Side-chain swaps in a minibinder against a histidine phosphotransferase

The surface our binder covered was mostly helical, a stretch of alanines, leucines and aromatic rings with charged side chains, many of them acidic, set among them. It belonged to a histidine phosphotransferase from Alphaproteobacteria, and the 67-residue binder lay against it with two helices. Every structure and every change in binding I describe was inferred by computation, and none was measured.

The target sequence: MQPPSLRLKVGGRFGAIDPSAIAKAEAALKSLSGNFAQWLSEEVVKLDASRARVRDEGVSAETMETLYLRAHDLKGLGTTYEFPLITRIGASLCRLIDDKDKRLTVSLALVDAHIDAIKAAVRDDIKTDDHPVGRILIEELERKVAAAA

The starting binder: NEKLFLKAPYRFLILLIIYVIPGIEKWVDDNIDDDDDDDDDEDEAIIQEKLEEGVRGAIFYSAFIFF

Structure prediction before any mutation:
């Protein structure tokens, strides 16, 4: 555990110590790992809100694009936030709704299953597909997405 | 784990953060002064917020580019 940005100002390492720029950057990233769970949770709230918008306003190019972008965000963020299972579930959801035509007739039940899986993984802190529960969950989702193709 | 950190998305993220740190350092130099009424704890909180914003933004941008 290291105090975050305090070292950037007071200067164990800020300005008075000149480690390689890469080492400073890696230390900064590591110092903020305590924030990752909260930041990931905030992105999940946005995904859930985009699902609600699909339900409230209906399936359309706009609502499904918003949903896709939120899923894509989670696909891109999960591994960096030390939650690779979220990346994998997000990637599966992206594959399901990537095509701008097919997304308009997709099984909303299968979309819901992905989002509920993401929420459950975060709630239960199941971070990797090495966990037996996480593995079964993502493999079943991926199978259903492949069948829907 | 360590092999994931050697992949191009991680290297790009680290590059972005390399630019974030000097930008924060300059912002601090320009905006945080030795005003006698300033609380060092308040200054540290502001600097922490800037670091969190910058690194979080870099993470998001890196994710958007590579995933």
């Amino acid at each position: 555990m290291q105090p975050p940005s305090l070292r950037l100002k007071v200067g164990g390492r800020f300005g008075a110590i000149d480690p390689s720029a890469i080492a400073k950057a890696e230390a900064a990233l590591k110092s903020l790992s305590g924030n990752f769970a909260q930041w990931l949770s905030e992105e999940v709230v946005k995904l859930d809100a985009s699902r609600a918008r699909v339900r409230d306003e209906g399936v359309s190019a706009e609502t499904m694009e918003t949903l896709y972008l939120r899923a894509h965000d989670l696909k891109g963020l999960g591994t960096t936030y030390e939650f690779p299972l979220i990346t994998r579930i997000g990637a599966s959801l992206c594959r399901l709704i990537d095509d701008k035509d097919k997304r308009l007739t997709v099984s909303l039940a299968l979309v819901d299953a992905h989002i509920d899986a993401i929420k459950a993984a975060v709630r239960d802190d199941i971070k990797t597909d090495d966990h037996p529960v996480g593995r079964i969950l993502i493999e079943e989702l991926e199978r259903k997405v492949a069948a829907a193709a | 784990n360590e092999k994931l950190f050697l992949k191009a998305p991680y290297r790009f993220l680290i590059l972005l953060i390399i630019y974030v740190i000097p930008g924060i350092e300059k912002w601090v130099d320009d905006n945080i002064d030795d005003d006698d009424d300033d609380d060092d704890d308040e200054d540290e909180a502001i600097i922490q917020e800037k670091l969190e914003e910058g690194v979080r933004g870099a993470i998001f941008y890196s994710a958007f580019i590579f995933f």

Each design was compared with the baseline, meaning the best binder up to that point.

We began with glutamine in place of Leu51, on the binder's second helix, and the binder was predicted to hold the target more loosely. Leucine had rested against the target's Leu32, whereas glutamine found no lasting partner. The binder shifted, gaining contacts along its first helix but losing the one between its Glu52 and the target's Trp39. A polar amide was probably a poor neighbor for Leu32.

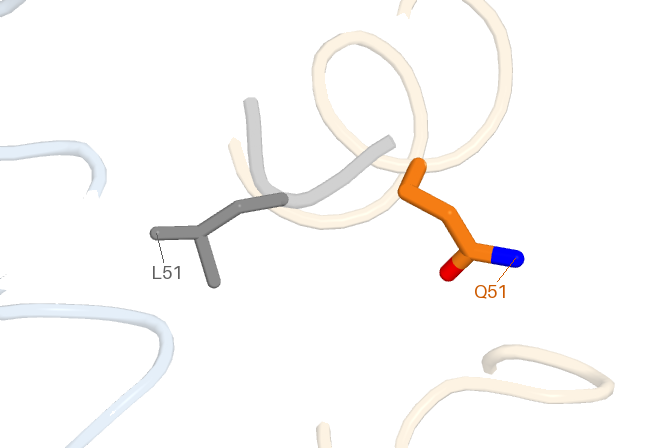
Glutamine (orange) in place of Leu51 (gray), with the old binder laid onto the new pose and no target residue, blue in other close-ups, near enough to draw. The close-ups each come from a single predicted structure, whose polar contacts are dashed; the text counts only contacts that most of the models share.

With leucine in place of Phe60, also on the second helix, the modelled bond was about as strong as in the baseline. The ring had touched the target's Asp73 and Leu77, and leucine, in a shifted pose, kept only Leu77. That hydrophobic contact apparently sufficed, but with no gain, the baseline stood.

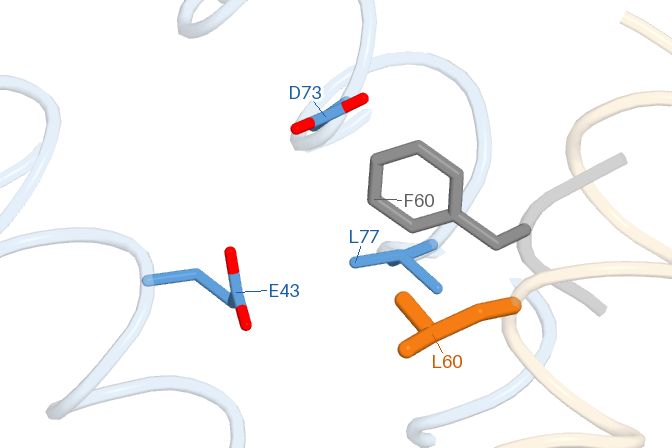
Leucine in place of Phe60, with the target's Glu43, Asp73 and Leu77.

The predicted effect of isoleucine in place of Arg56 was much weaker binding. From the second helix, arginine had lain against the target's Trp39 and formed salt bridges with Glu42 and Glu43. Isoleucine had neither the reach nor the charge for that, and the binder could no longer be placed reliably.

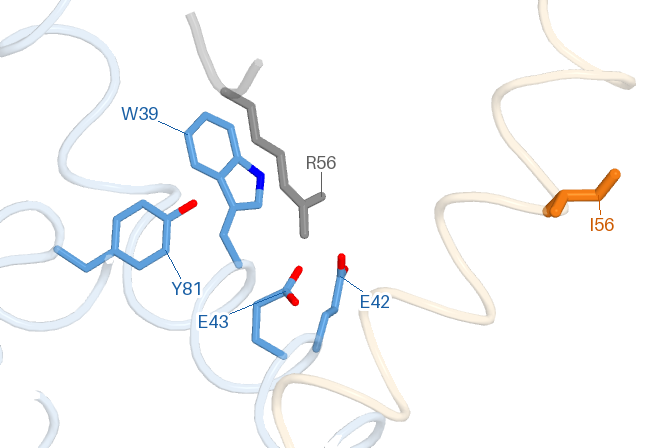
Isoleucine in place of Arg56, laid onto the earlier pose, with the target's Trp39, Glu42, Glu43 and Tyr81.

Given lysine in place of Glu44, the binder was predicted to bind about as before. This second-helix glutamate had only grazed the target's Ser5, Leu6 and Lys9, and lysine made no persistent contact. Although the pose moved, the position seemed too peripheral for a charge reversal to matter, and the swap was dropped.

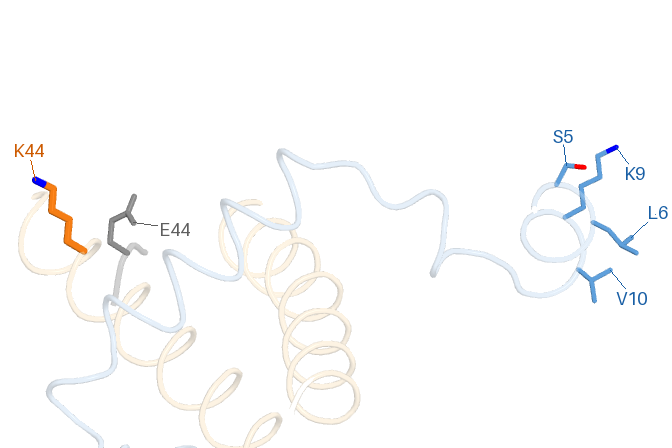
Lysine in place of Glu44, with the target's Ser5, Leu6, Lys9 and Val10.

In the design with alanine in place of Arg56, the computed bond was far weaker than in the baseline. No trustworthy pose emerged. A methyl group could hardly cover the target's Trp39 and offered nothing to Glu42 or Glu43, which suggested that isoleucine's problem had also been the loss of arginine.

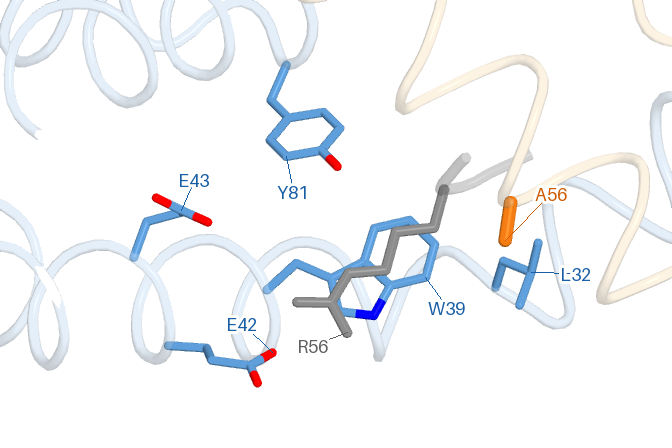
Alanine in place of Arg56, with the target's Leu32, Trp39, Glu42, Glu43 and Tyr81.

The expected effect of valine in place of Leu51 was weaker binding. The pose shifted, and valine only brushed the target's Leu32, where leucine had made full contact. Taken with glutamine, this suggested that the position needed both a nonpolar side chain and enough length. Leucine stayed.

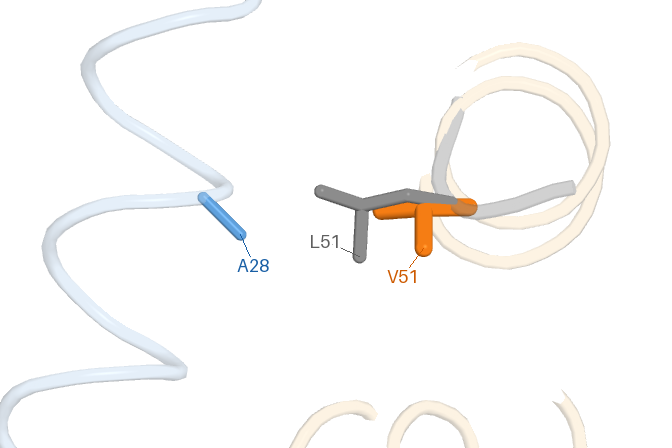
Valine in place of Leu51, with the old binder laid onto the new pose and the target's Ala28.

Once it carried lysine in place of Ile14, the binder was predicted to bind far more loosely. This first-helix isoleucine had nestled among the target's Ile22, Ala25 and Glu26, while the lysine design had no dependable pose. You might have expected Glu26 to welcome a positive charge, but the cost of burying that charge beside nonpolar residues probably dominated.

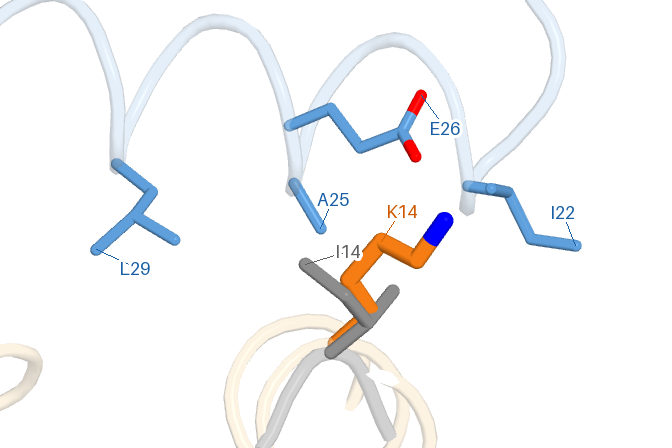
Lysine in place of Ile14, laid onto the earlier pose, with the target's Ile22, Ala25, Glu26 and Leu29.

With phenylalanine in place of Arg56, the modelled bond was far weaker than in the baseline, and the binder's placement was uncertain. A ring could in principle have stacked on the target's Trp39, but it could not pair with Glu42 and Glu43. Small, branched and aromatic replacements had all fared badly, pointing to the missing charge as a shared cause.

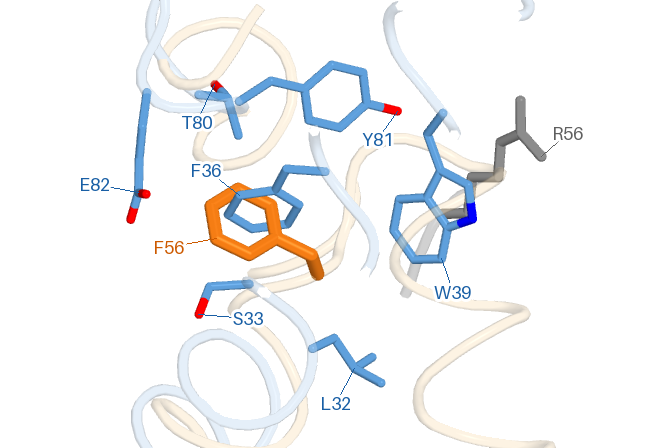
Phenylalanine in place of Arg56, laid onto the earlier pose, with target residues including Leu32, Phe36, Trp39 and Tyr81.

Proline in place of Ile14 was expected to weaken binding greatly. Isoleucine's fit against the target's Ile22, Ala25 and Glu26 gave way to no convincing arrangement at all. Like lysine, proline presumably failed to reproduce that hydrophobic fit, and, lacking a backbone amide hydrogen, it may also have disturbed the helix.

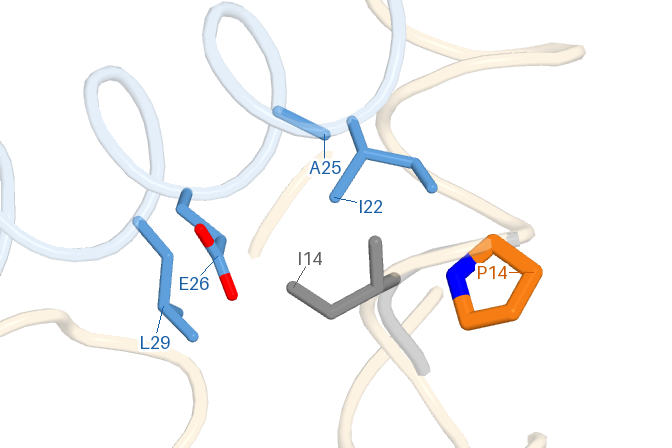
Proline in place of Ile14, laid onto the earlier pose, with the target's Ile22, Ala25, Glu26 and Leu29.

With tryptophan in place of Tyr10, on the first helix, the binder's predicted grip loosened. Tyrosine had leaned on the target's Glu26 and hydrogen-bonded to it. Tryptophan settled on Leu29 instead, and as the pose moved, the binder's Ile14 lost the target's Ala25. The larger ring apparently could not make up for those losses, so the starting binder remained the baseline.

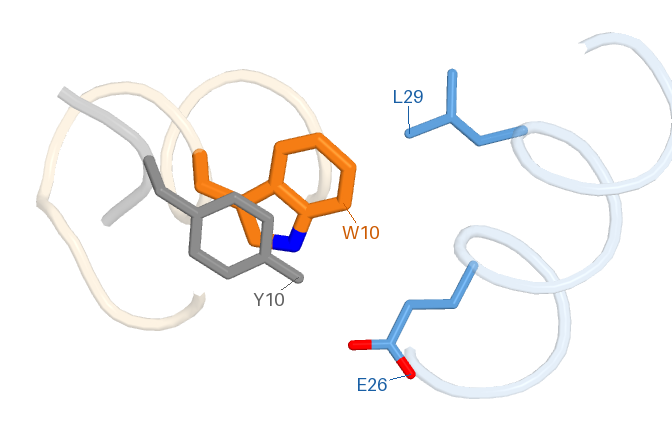
Tryptophan in place of Tyr10, with the target's Glu26 and Leu29.

In the design with arginine in place of Phe64, the computed bond was stronger than in the baseline. This second-helix phenylalanine had had no regular partner, whereas arginine formed a salt bridge with the target's Asp73. That pairing seemed to outweigh both the nearby positive charge of the target's Arg70 and a shift that took the binder's Leu51 off the target's Leu32. This design became the baseline.

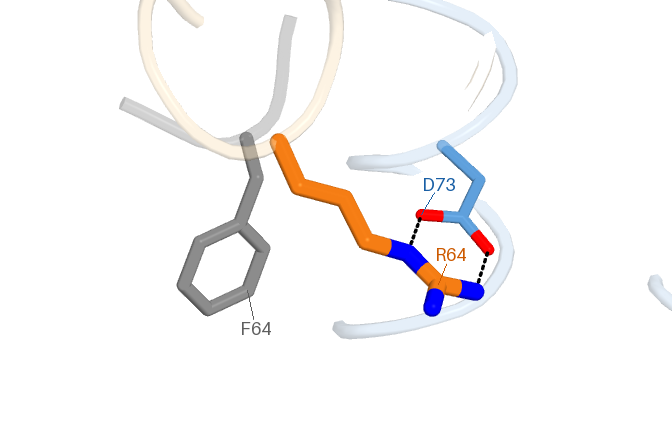
Arginine in place of Phe64, with the target's Asp73.

The predicted effect of glutamine in place of Leu13, on the first helix, was much weaker binding. Leucine had sat against the target's Leu29. In a shifted pose, glutamine touched Thr80 instead and hydrogen-bonded to it. A polar group must shed water to enter an interface, and the new bond probably did not repay that cost.

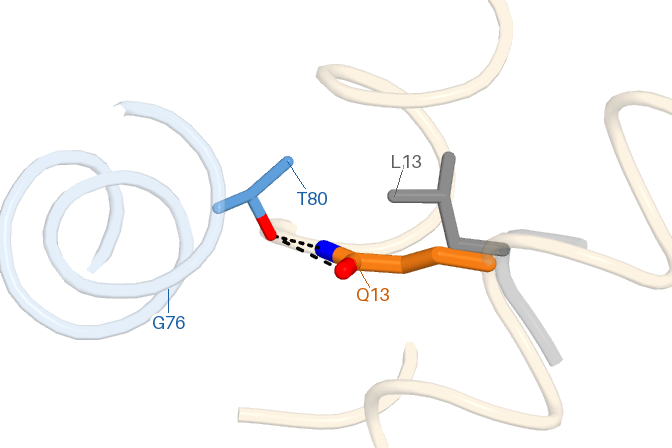
Glutamine in place of Leu13, with the old binder laid onto the new pose and the target's Gly76 and Thr80.

Given glutamate in place of Lys3, the binder was predicted to hold on much as before. Neither side chain, near the start of the first helix, engaged the target consistently, which probably explained the indifference to charge. Lysine stayed.

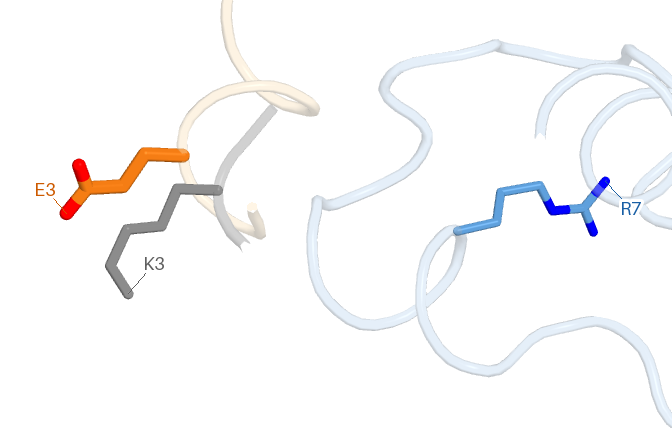
Glutamate in place of Lys3, with the target's Arg7.

With leucine in place of Phe60, now alongside the binder's Arg64, the modelled bond roughly matched the baseline's. Here the ring had contacted the target's Glu43 and Leu77, and leucine again retained Leu77 alone. An aromatic ring seemed optional, though the swap was not kept.

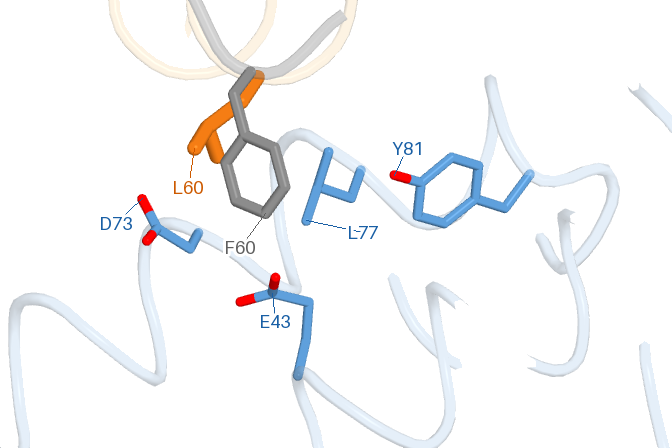
Leucine in place of Phe60, with the target's Glu43, Asp73, Leu77 and Tyr81.

Tyrosine in place of Leu6 left predicted binding neither clearly stronger nor weaker. This first-helix leucine had made no stable contact, while tyrosine reached the target's Thr79. The added contact apparently contributed little, and the baseline was unchanged.

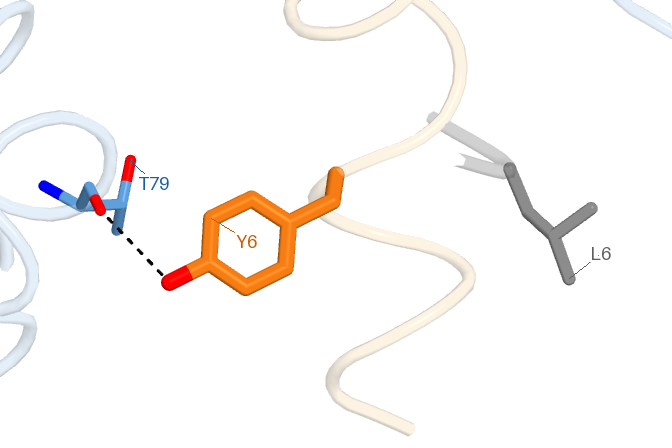
Tyrosine in place of Leu6, with the old binder laid onto the new pose and the target's Thr79.

Once it had glutamate in place of Pro22, the binder was predicted to bind more tightly. Neither residue kept in touch with the target. Elsewhere, the binder's Phe60 regained the target's Asp73, its Leu13 eased off Leu29, and its Glu52 lost Asn35 and Trp39. Those contacts did not explain the gain, though removing a proline may have steadied the first helix. Glu22 joined Arg64 in the baseline.

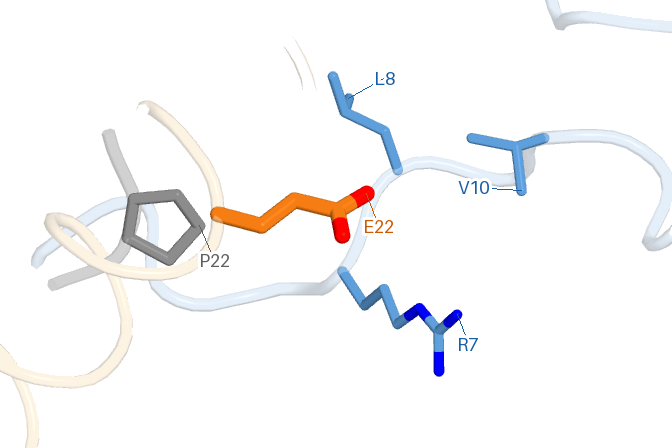
Glutamate in place of Pro22, with the target's Arg7, Leu8 and Val10.

With histidine in place of Leu13, the computed bond was far weaker than in the baseline. Leucine had by now only skimmed the target's Leu29 and Thr80, and histidine hydrogen-bonded to Thr80, so the contacts alone did not account for so large a loss. As with glutamine, a polar group may have been costly in a sheltered spot, and the swap was discarded.

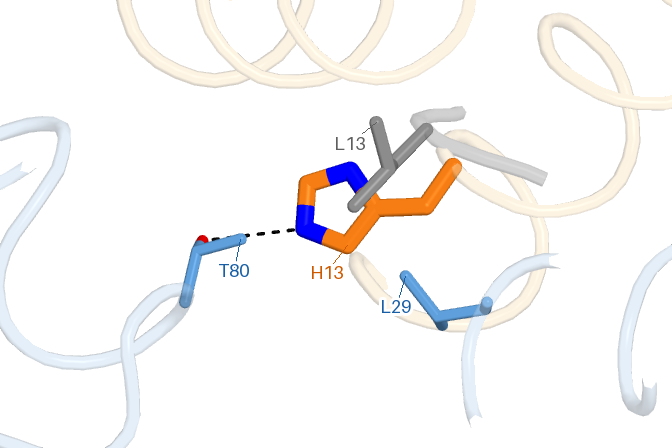
Histidine in place of Leu13, with the target's Leu29 and Thr80.

The best design overall carried arginine in place of Phe64 and glutamate in place of Pro22. Its predicted binding was far better than the starting binder's, and its interface was modelled with confidence.

The final binder: NEKLFLKAPYRFLILLIIYVIEGIEKWVDDNIDDDDDDDDDEDEAIIQEKLEEGVRGAIFYSARIFF

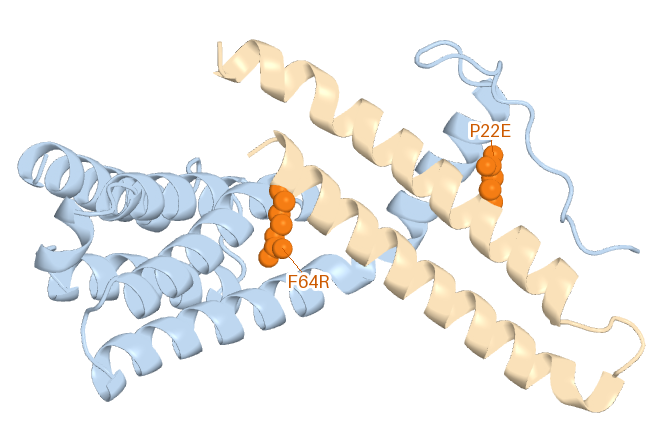
The whole final complex, with the target pale blue, the binder pale orange and the changed side chains, Glu22 and Arg64, as orange spheres.

So what did this target want? The predictions favored partners for its acidic residues: the binder's Arg56 for Glu42 and Glu43, Arg64 for Asp73, and Tyr10 for Glu26. They also favored nonpolar side chains on the first helix, with Ile14 against the target's Ile22 and Leu13 near its Leu29. On the second helix, either phenylalanine or leucine at 60 served the target's Leu77, and leucine was preferred at 51, at least in the starting pose. The binder's Ile17, Ile18, Ile21, Val55, Ile59 and Ala63 extended the hydrophobic face, but were never varied.

The predictions argued against uncharged replacements at binder position 56, polar residues at 13, lysine or proline at 14, and tryptophan at 10. Away from the main interface, charge reversals at 3 and 44 made little difference, while glutamate was favored over proline at 22, perhaps because it better supported the helix that carried the contacts.